The target is an archaeal protein of the carboxymuconolactone decarboxylase family, and the sequence here may be just one domain of it. The site is a largely helical surface that mixes lysines, arginine and acidic residues with a few tyrosines and leucines.

Target sequence: MGELYDKEYKEGTKKFLDETKEAAEAYKQYQKALSDTSPFDKKTNELIMVAVSAALQCDYCIETHSKRAKLAGATDKEIAFAVHLAASVKHGATVSYGVKAL

The binder is a 124-residue nanobody, starting from this sequence: QVQLVESGGGLVQAGDSLRLACAASGITSGLNNMGWFRQAPGKEREYIARIDILDDETYYADSVKGRYTISRDNAKNTAYLQMNSLKPEDTANYYCAAAGDYGGGDDDEDYDYWGQGTQVTVSS

Structure prediction before any mutation:
């Protein structure tokens, strides 16, 4: 498993955003507002994002948010627990839906 | 809000070195890049260097490559610009800039937060 956050990813992302400048600017303002007004501390925010990333199975998201969580002081235990909480929700979703097969 | 405060500017002689610091405060978890720009009197603001906070990759404008080094201290939320072999043409007001998601490139518009600037004057 290599690093997904590389030069080609960063260049491609910039090109995508340059082609959609108005939407990209609106998105940047949305992200800025989330960051500036979050009621959670930095670490808790990123642990929630790690959990969501794991549940969505987004490779780029989990790589980025796990790095941000660690930079904010998250331990491997805290990260693993966030993933377990996401797994618990996915388990419940699967069972709840899967009973329809009976 | 993220706030950026530059320090370390001053008057030096050609050939000298100087280290600038940019301290970031506030909610910094959303930042992806920190960088430096400079503006000499009568000129447009010029990109100098940036560091990607997620992977520590550094990038430099050709005009300073080999003479300047950007670095950061995560615990202090501080980026540093080490300027070596200074020349009179390096005289400028130096600005720290920071960007969140999808920001941080060579253009001013790629940056969401800006410091007040610190003056560097290099006498011959």
């Amino acid at each position: 498993m290599g690093e997904l956050y590389d030069k080609e990813y960063k260049e491609g992302t910039k090109k995508f955003l340059d082609e959609t400048k108005e939407a990209a600017e609106a998105y940047k303002q949305y992200q800025k507002a989330l960051s500036d007004t979050s009621p959670f501390d930095k670490k808790t925010n990123e642990l929630i994002m790690v959990a969501v990333s794991a549940a969505l199975q987004c490779d780029y998201c989990i790589e980025t948010h796990s790095k941000r969580a660690k930079l904010a002081g998250a331990t491997d235990k805290e990260i693993a627990f966030a993933v377990h909480l996401a797994a618990s929700v996915k388990h419940g979703a699967t069972v709840s839906y899967g009973v329809k097969a009976l | 809000q993220v706030q950026l405060v530059e320090s370390g500017g001053g008057l030096v002689q050609a050939g000298d070195s100087l280290r600038l610091a940019c301290a970031a405060s506030g909610i910094t978890s959303g930042l992806n890049n920190m960088g430096w720009f400079r503006q000499a009197p009568g000129k447009e603001r010029e990109y100098i260097a940036r560091i990607d906070i997620l992977d520590d990759e550094t990038y430099y404008a050709d005009s300073v490559k080999g003479r300047y080094t950007i670095s950061r201290d995560n615990a202090k939320n501080t980026a540093y610009l080490q300027m070596n072999s200074l020349k009179p043409e390096d005289t400028a007001n130096y600005y720290c800039a920071a960007a969140g998601d999808y920001g941080g490139g060579d253009d001013d518009e790629d940056y969401d937060y800006w410091g007040q600037g610190t003056q560097v004057t290099v006498s011959s």

Numbering runs sequentially along each chain, without an antibody numbering scheme. All structures and outcomes here are computed predictions, with nothing measured in an assay.

At the start, the binder's CDR1 loop reaches target Lys42 and Arg68, CDR2 sits by target Tyr5 and Lys10, and CDR3 spans a region including target Leu17, Tyr27 and Lys32. Each candidate makes one or more swaps in the incumbent, the best binder so far, and is compared with it.

## Candidate 1: L54F, D112N, Y113R

Binder Leu54, in CDR2, rests against target Tyr5 and Arg68. In CDR3, Asp112 grazes target Lys28 and Tyr113 leans on target Lys32. Swapping all three is computed to be strongly unfavorable. The candidate cannot be placed reliably on the target, leaving no new contacts to read and no way to apportion blame.

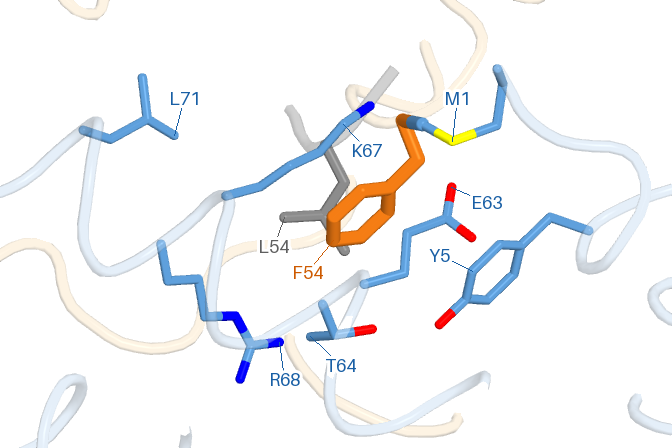
L54F near target Tyr5, Thr64 and Arg68, with the old side chain in gray, the new one in orange and target residues in blue. These views use one predicted model apiece and draw its polar contacts as dashes; some don't hold up in repeat predictions, and the text doesn't count them.

## Candidate 2: I27D, S29R, D110E

In CDR1, Ile27 brushes target Ser35 and Asp36, while Ser29 lies against target Lys42. CDR3's Asp110 only skims target Lys14 and Lys28. The result is a much poorer predicted binder, with no dependable placement. An aspartate beside the target's Asp36 could be repelled, but these swaps are not separated here.

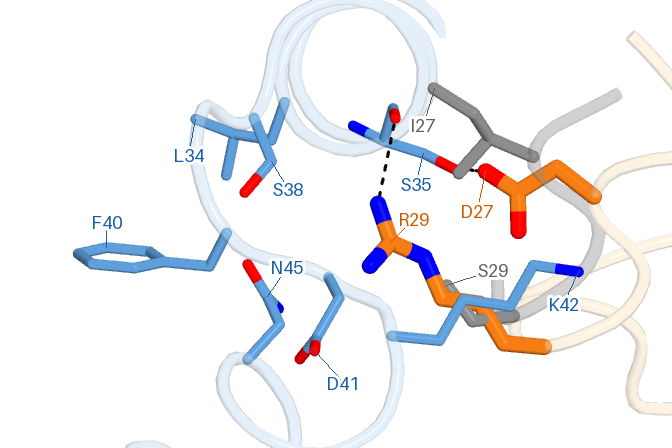
S29R and I27D near target Ser35, Lys42 and Asn45.

## Candidate 3: Y113L

This swap changes only the CDR3 tyrosine that leans on target Lys32. It is predicted to weaken binding sharply, and the complex becomes uncertain. Leucine is hydrophobic too, so greasiness alone seems insufficient. A lysine may prefer lying along a flat aromatic ring.

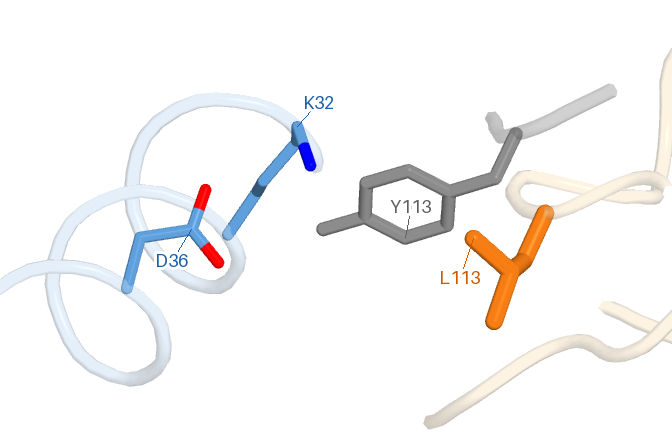
Y113L beside target Lys32 and Asp36.

## Candidate 4: N32W, Y102W, D107W

CDR1's Asn32 hydrogen-bonds to target Arg68. In CDR3, Tyr102 nestles against target Thr13, Leu17 and Tyr27, and Asp107 has no lasting partner. With three tryptophans, the candidate is far inferior by the score and has no trustworthy bound structure. The added bulk may not fit, though which ring is responsible is unclear.

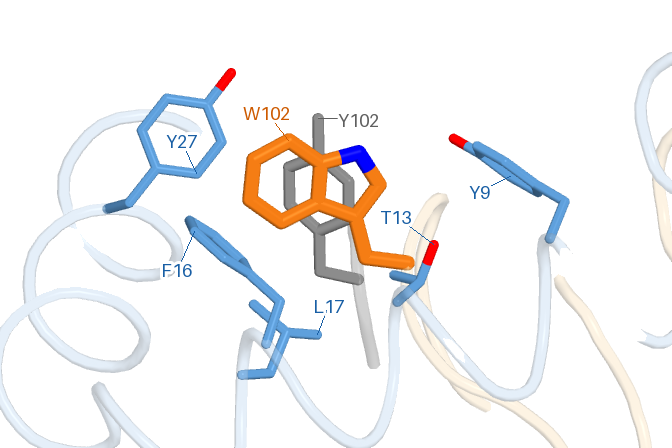
Y102W among target Thr13, Leu17 and Tyr27.

## Candidate 5: N32R

Here binder Asn32, the hydrogen-bond partner of target Arg68, changes alone. The swap is predicted to be highly deleterious, and no convincing complex emerges. The likely reason is electrostatic: a long, positive side chain now faces another arginine.

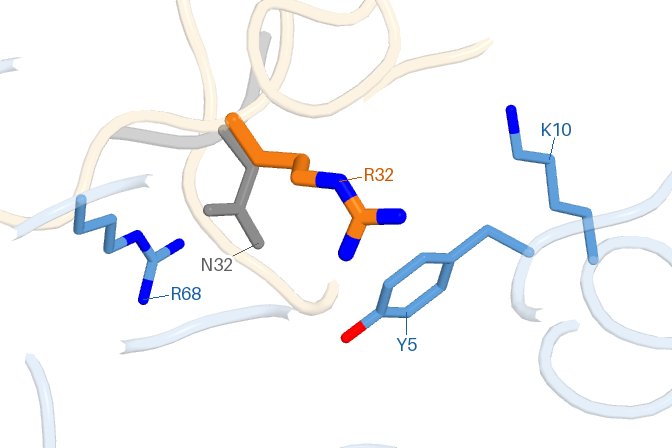
N32R near target Tyr5, Lys10 and Arg68.

## Candidate 6: G30I, D55E, D112E

CDR1's Gly30 lightly touches target Ser35, as CDR3's Asp112 does target Lys28. CDR2's Asp55 lies against target Tyr5 and forms a salt bridge with target Lys10. Together the swaps are computed to be very unfavorable, leaving the binder's position unresolved. Both acids keep their charge, so their extra length or the loss of a flexible glycine may be the trouble.

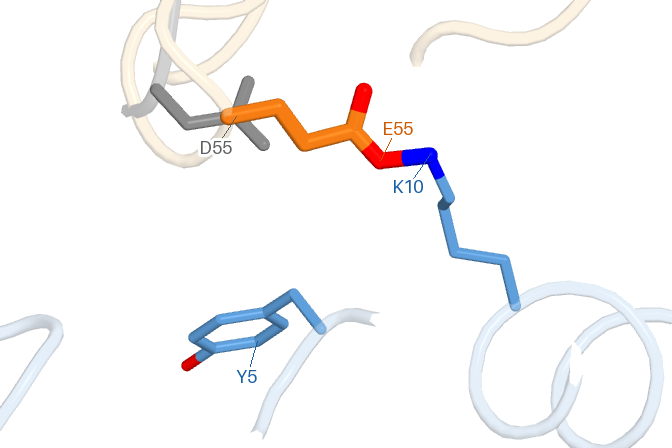
D55E beside target Tyr5 and Lys10.

## Candidate 7: L54F

The CDR2 leucine against target Tyr5 and Arg68 again becomes phenylalanine, now by itself. This makes a far poorer predicted binder, without a reliable placement. The spot may be too tight for a rigid ring. This swap could have been enough to sink candidate 1, though that does not clear its companions.

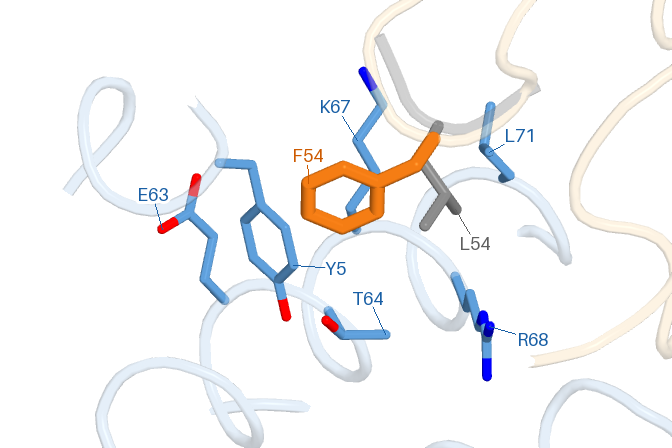
L54F among target Tyr5, Thr64, Lys67 and Arg68.

## Candidate 8: S29N, G30K, D55N

Binder Ser29 contacts target Lys42, Gly30 grazes target Ser35, and Asp55 meets target Tyr5 and Lys10. The combination is predicted to weaken binding greatly and yields no credible complex. Asn55 cannot form the salt bridge with target Lys10, and the binder gains a lysine near an already basic surface. Either could contribute.

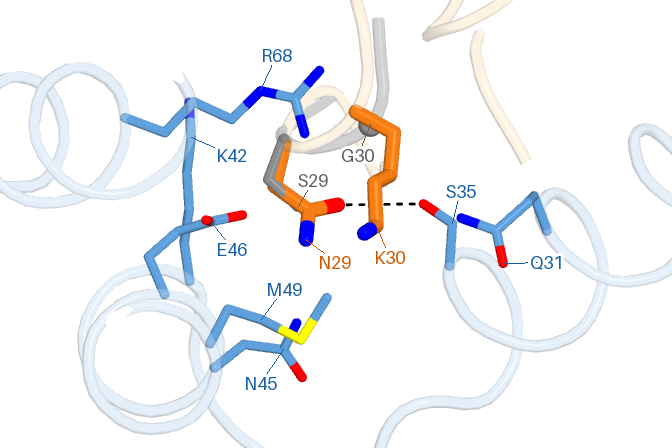
S29N and G30K near target Ser35, Lys42, Glu46 and Arg68.

## Candidate 9: I53F, Y102S, D110G

CDR2's Ile53 just reaches target Leu71. In CDR3, Tyr102 covers target Thr13, Leu17 and Tyr27, and Asp110 skims target Lys14 and Lys28. By the score, this candidate is markedly inferior, and its docking is uncertain. Serine would leave the tyrosine's hydrophobic patch bare, a plausible cost that is entangled with the other swaps.

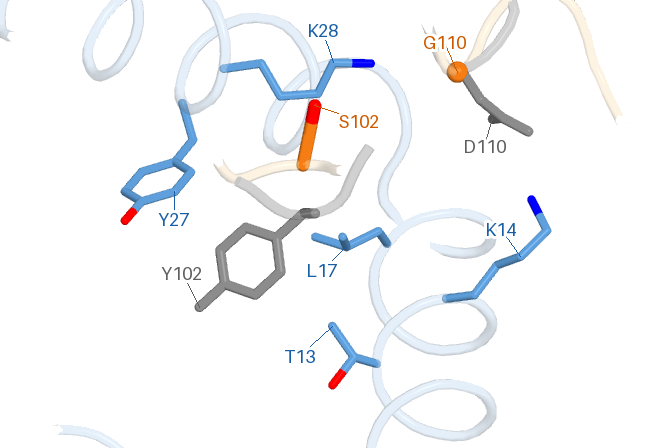
Y102S and D110G, laid onto the incumbent's pose, near target Lys14, Leu17, Tyr27 and Lys28.

## Candidate 10: S29R

Binder Ser29, which lies against target Lys42, becomes arginine with nothing else changed. The swap is predicted to strengthen binding, and this candidate becomes the incumbent.

Arg29 hydrogen-bonds to the backbone and side chain of target Gln31 and to target Ser35, while lying along target Leu34, Ser35 and Asn45. Its neighbors adjust: binder Thr28 trades its hydrogen bond to target Lys42 for bonds to target Asn45 and the Ser35 backbone, and binder Ile27 takes up contact with Lys42. Binder Leu54 loses touch with target Arg68.

Arginine probably suits this spot because it combines a long stem for packing with a tip rich in hydrogen-bond donors. Candidate 2 carried the same swap, so its loss presumably involves I27D, D110E or both.

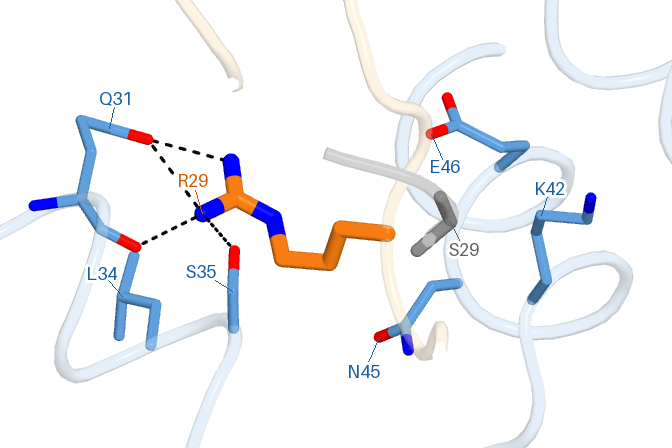
S29R among target Gln31, Leu34, Ser35 and Asn45.

## Candidate 11: N32D, E57I, D112W

In the incumbent, which carries Arg29, Asn32 hydrogen-bonds to target Arg68, CDR2's Glu57 brushes target Lys10, and Asp112 now grazes target Lys32. The trio is computed to be favorable, and all three swaps pass into a new incumbent.

Binder Asp32 forms a salt bridge with target Arg68, and Trp112 spreads across target Lys28, Gln31 and Lys32. Ile57 remains only marginally in contact with target Lys10. Elsewhere, binder Leu54 gains target Thr64, binder Glu109 loses its salt bridge to target Lys21, and binder Arg29 sits close to the like-charged target Arg68.

Charge pairing at 32 would fit the earlier loss with arginine there, and a broad ring suits the hydrocarbon stems of lysines. Both are plausible, but no swap can claim the gain individually.

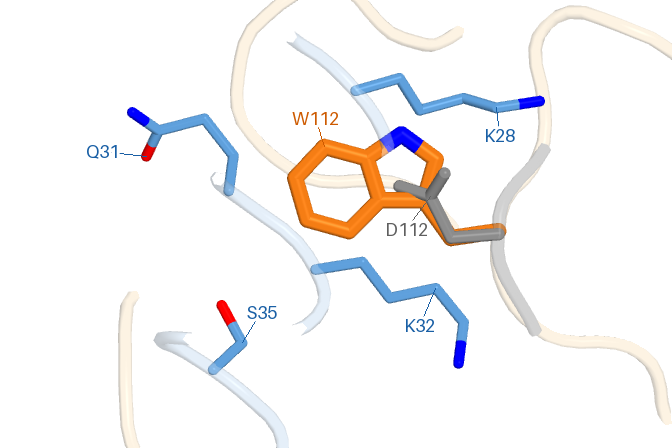
D112W beside target Lys28, Gln31 and Lys32.

## Candidate 12: L54K

Binder Leu54 now sits against target Tyr5 and Thr64. Lysine here is predicted to be severely deleterious, and the binder no longer finds a clear position. The new charge would land near target Lys67 and Arg68. Taken with the phenylalanine result, this suggests a preference for a compact, nonpolar side chain.

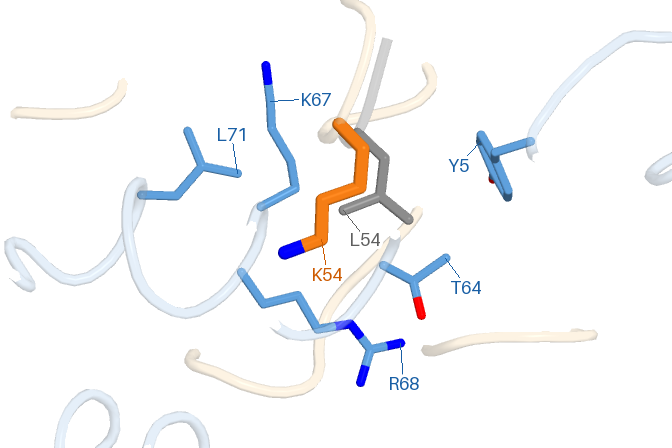
L54K, laid onto the incumbent's pose, near target Tyr5, Thr64, Lys67 and Arg68.

## Candidate 13: R29Y, Y102Q, D110Q

Binder Arg29 bonds to target Gln31 and lies along target Leu34, Ser35 and Asn45. Tyr102 rests on target Leu17 and Tyr27, while Asp110 has no steady contact. Replacing them gives a much poorer predicted binder.

Tyr29 retains a hydrogen bond to target Gln31 and contact with Ser35, but not the backbone bond or the other packing. Gln102 keeps only target Tyr27, and Gln110 skims target Lys10 and Lys14. Binder Asp101 also loses its salt bridge with target Arg68. New contacts from binder Leu54 to target Arg68 and binder Tyr113 to target Ser35 apparently cannot offset these scattered losses.

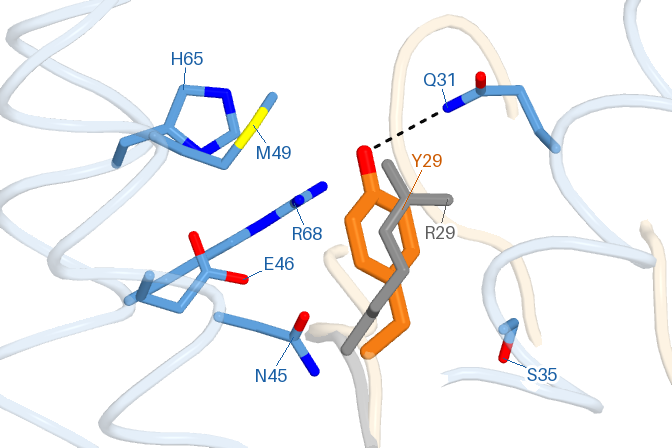
R29Y near target Gln31, Ser35, Asn45 and Arg68.

## Candidate 14: R29S, D32R, I57D

These swaps remove binder Arg29 from its place by target Gln31, reverse the charge of Asp32 opposite target Arg68, and replace Ile57 at the fringe of target Lys10. The set is computed to be heavily unfavorable, with no reliable complex. That agrees with earlier single swaps, where serine trails arginine at 29 and arginine fares badly at 32. The effect of I57D is unknown.

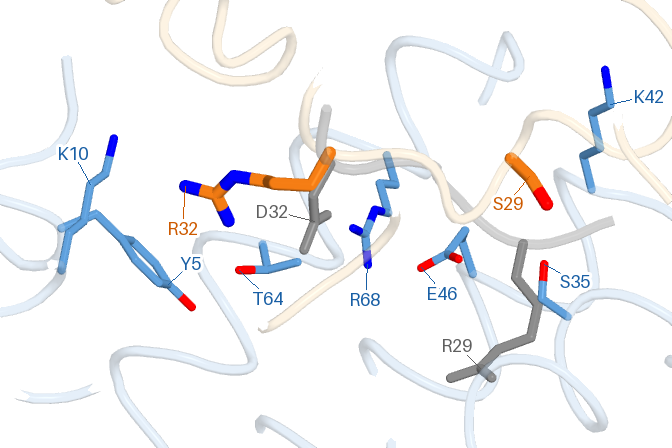
R29S and D32R near target Ser35, Lys42 and Arg68.

## Candidate 15: R29P

Binder Arg29, with its bonds to target Gln31 and its packing along Leu34, Ser35 and Asn45, changes alone. The candidate is far inferior by the score.

Pro29 still touches target Ser35 and Asn45 but makes no hydrogen bonds. Binder Thr28 loses its bonds to those same residues, and the backbone of binder Gly30 lets go of target Glu46, while binder Tyr113 gains packing against target Asp36. Proline lacks arginine's reach and donors, and its ring probably distorts the surrounding loop too.

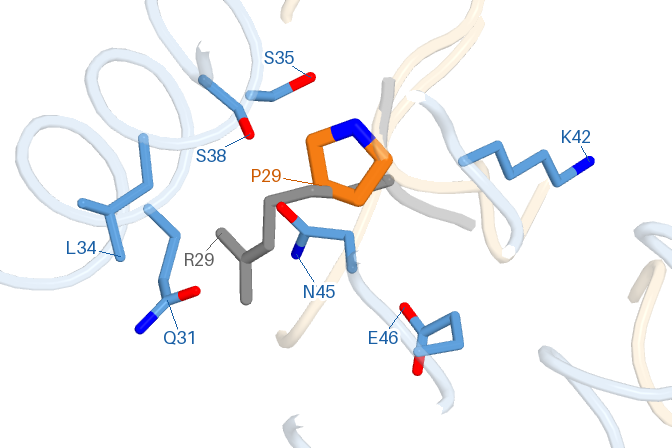
R29P near target Gln31, Ser35, Asn45 and Glu46.

## Candidate 16: Y113D

Binder Tyr113 leans on target Lys32 and, in this incumbent, hydrogen-bonds to target Asp36. Aspartate is predicted to weaken binding drastically, leaving the placement in doubt. Although it might pair with the lysine, it also brings negative charge near target Asp36. Like leucine, it lacks the ring and hydroxyl that this position appears to use.

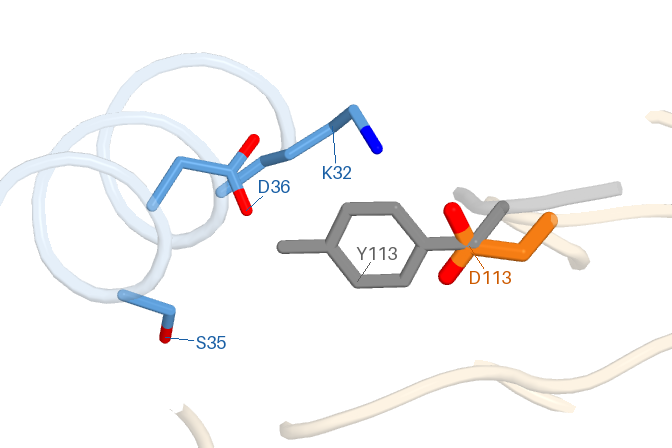
Y113D near target Lys32, Ser35 and Asp36.

## What the predictions favor

The best design is candidate 11, carrying S29R, N32D, E57I and D112W. It is a far better predicted binder than the starting nanobody, though confidence in its modelled interface is only moderate.

Final sequence: QVQLVESGGGLVQAGDSLRLACAASGITRGLDNMGWFRQAPGKEREYIARIDILDDITYYADSVKGRYTISRDNAKNTAYLQMNSLKPEDTANYYCAAAGDYGGGDDDEDYWYWGQGTQVTVSS

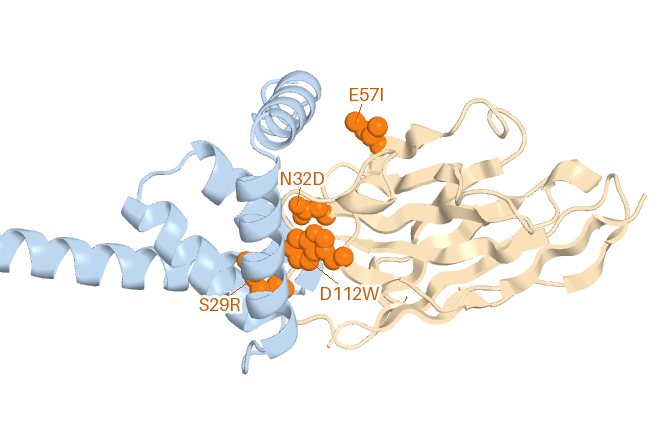
The final complex, with the target in pale blue, the binder in pale orange and side chains that differ from the start as orange spheres.

The clearest preferences come from single swaps. The predictions favor arginine at binder position 29, reaching target Gln31 and supporting CDR1's hydrogen bonds, along with leucine at 54 against target Tyr5 and tyrosine at 113 between target Lys32 and Asp36.

Other features rest on grouped swaps or modelled contacts alone. Binder Asp32 and Asp101 pair with target Arg68, and binder Asp52 and Asp55 with target Lys10. Aromatic rings supply packing, with binder Tyr102 on target Leu17 and Tyr27, and binder Trp112 across target Lys28, Gln31 and Lys32.

The swaps to avoid are proline at 29, arginine at 32, phenylalanine or lysine at 54, and leucine or aspartate at 113. Overall, the predictions favor meeting this target's positive groups with acids and laying rings along its lysines, while adding positive charge only where the side chain has hydrogen-bond partners within reach.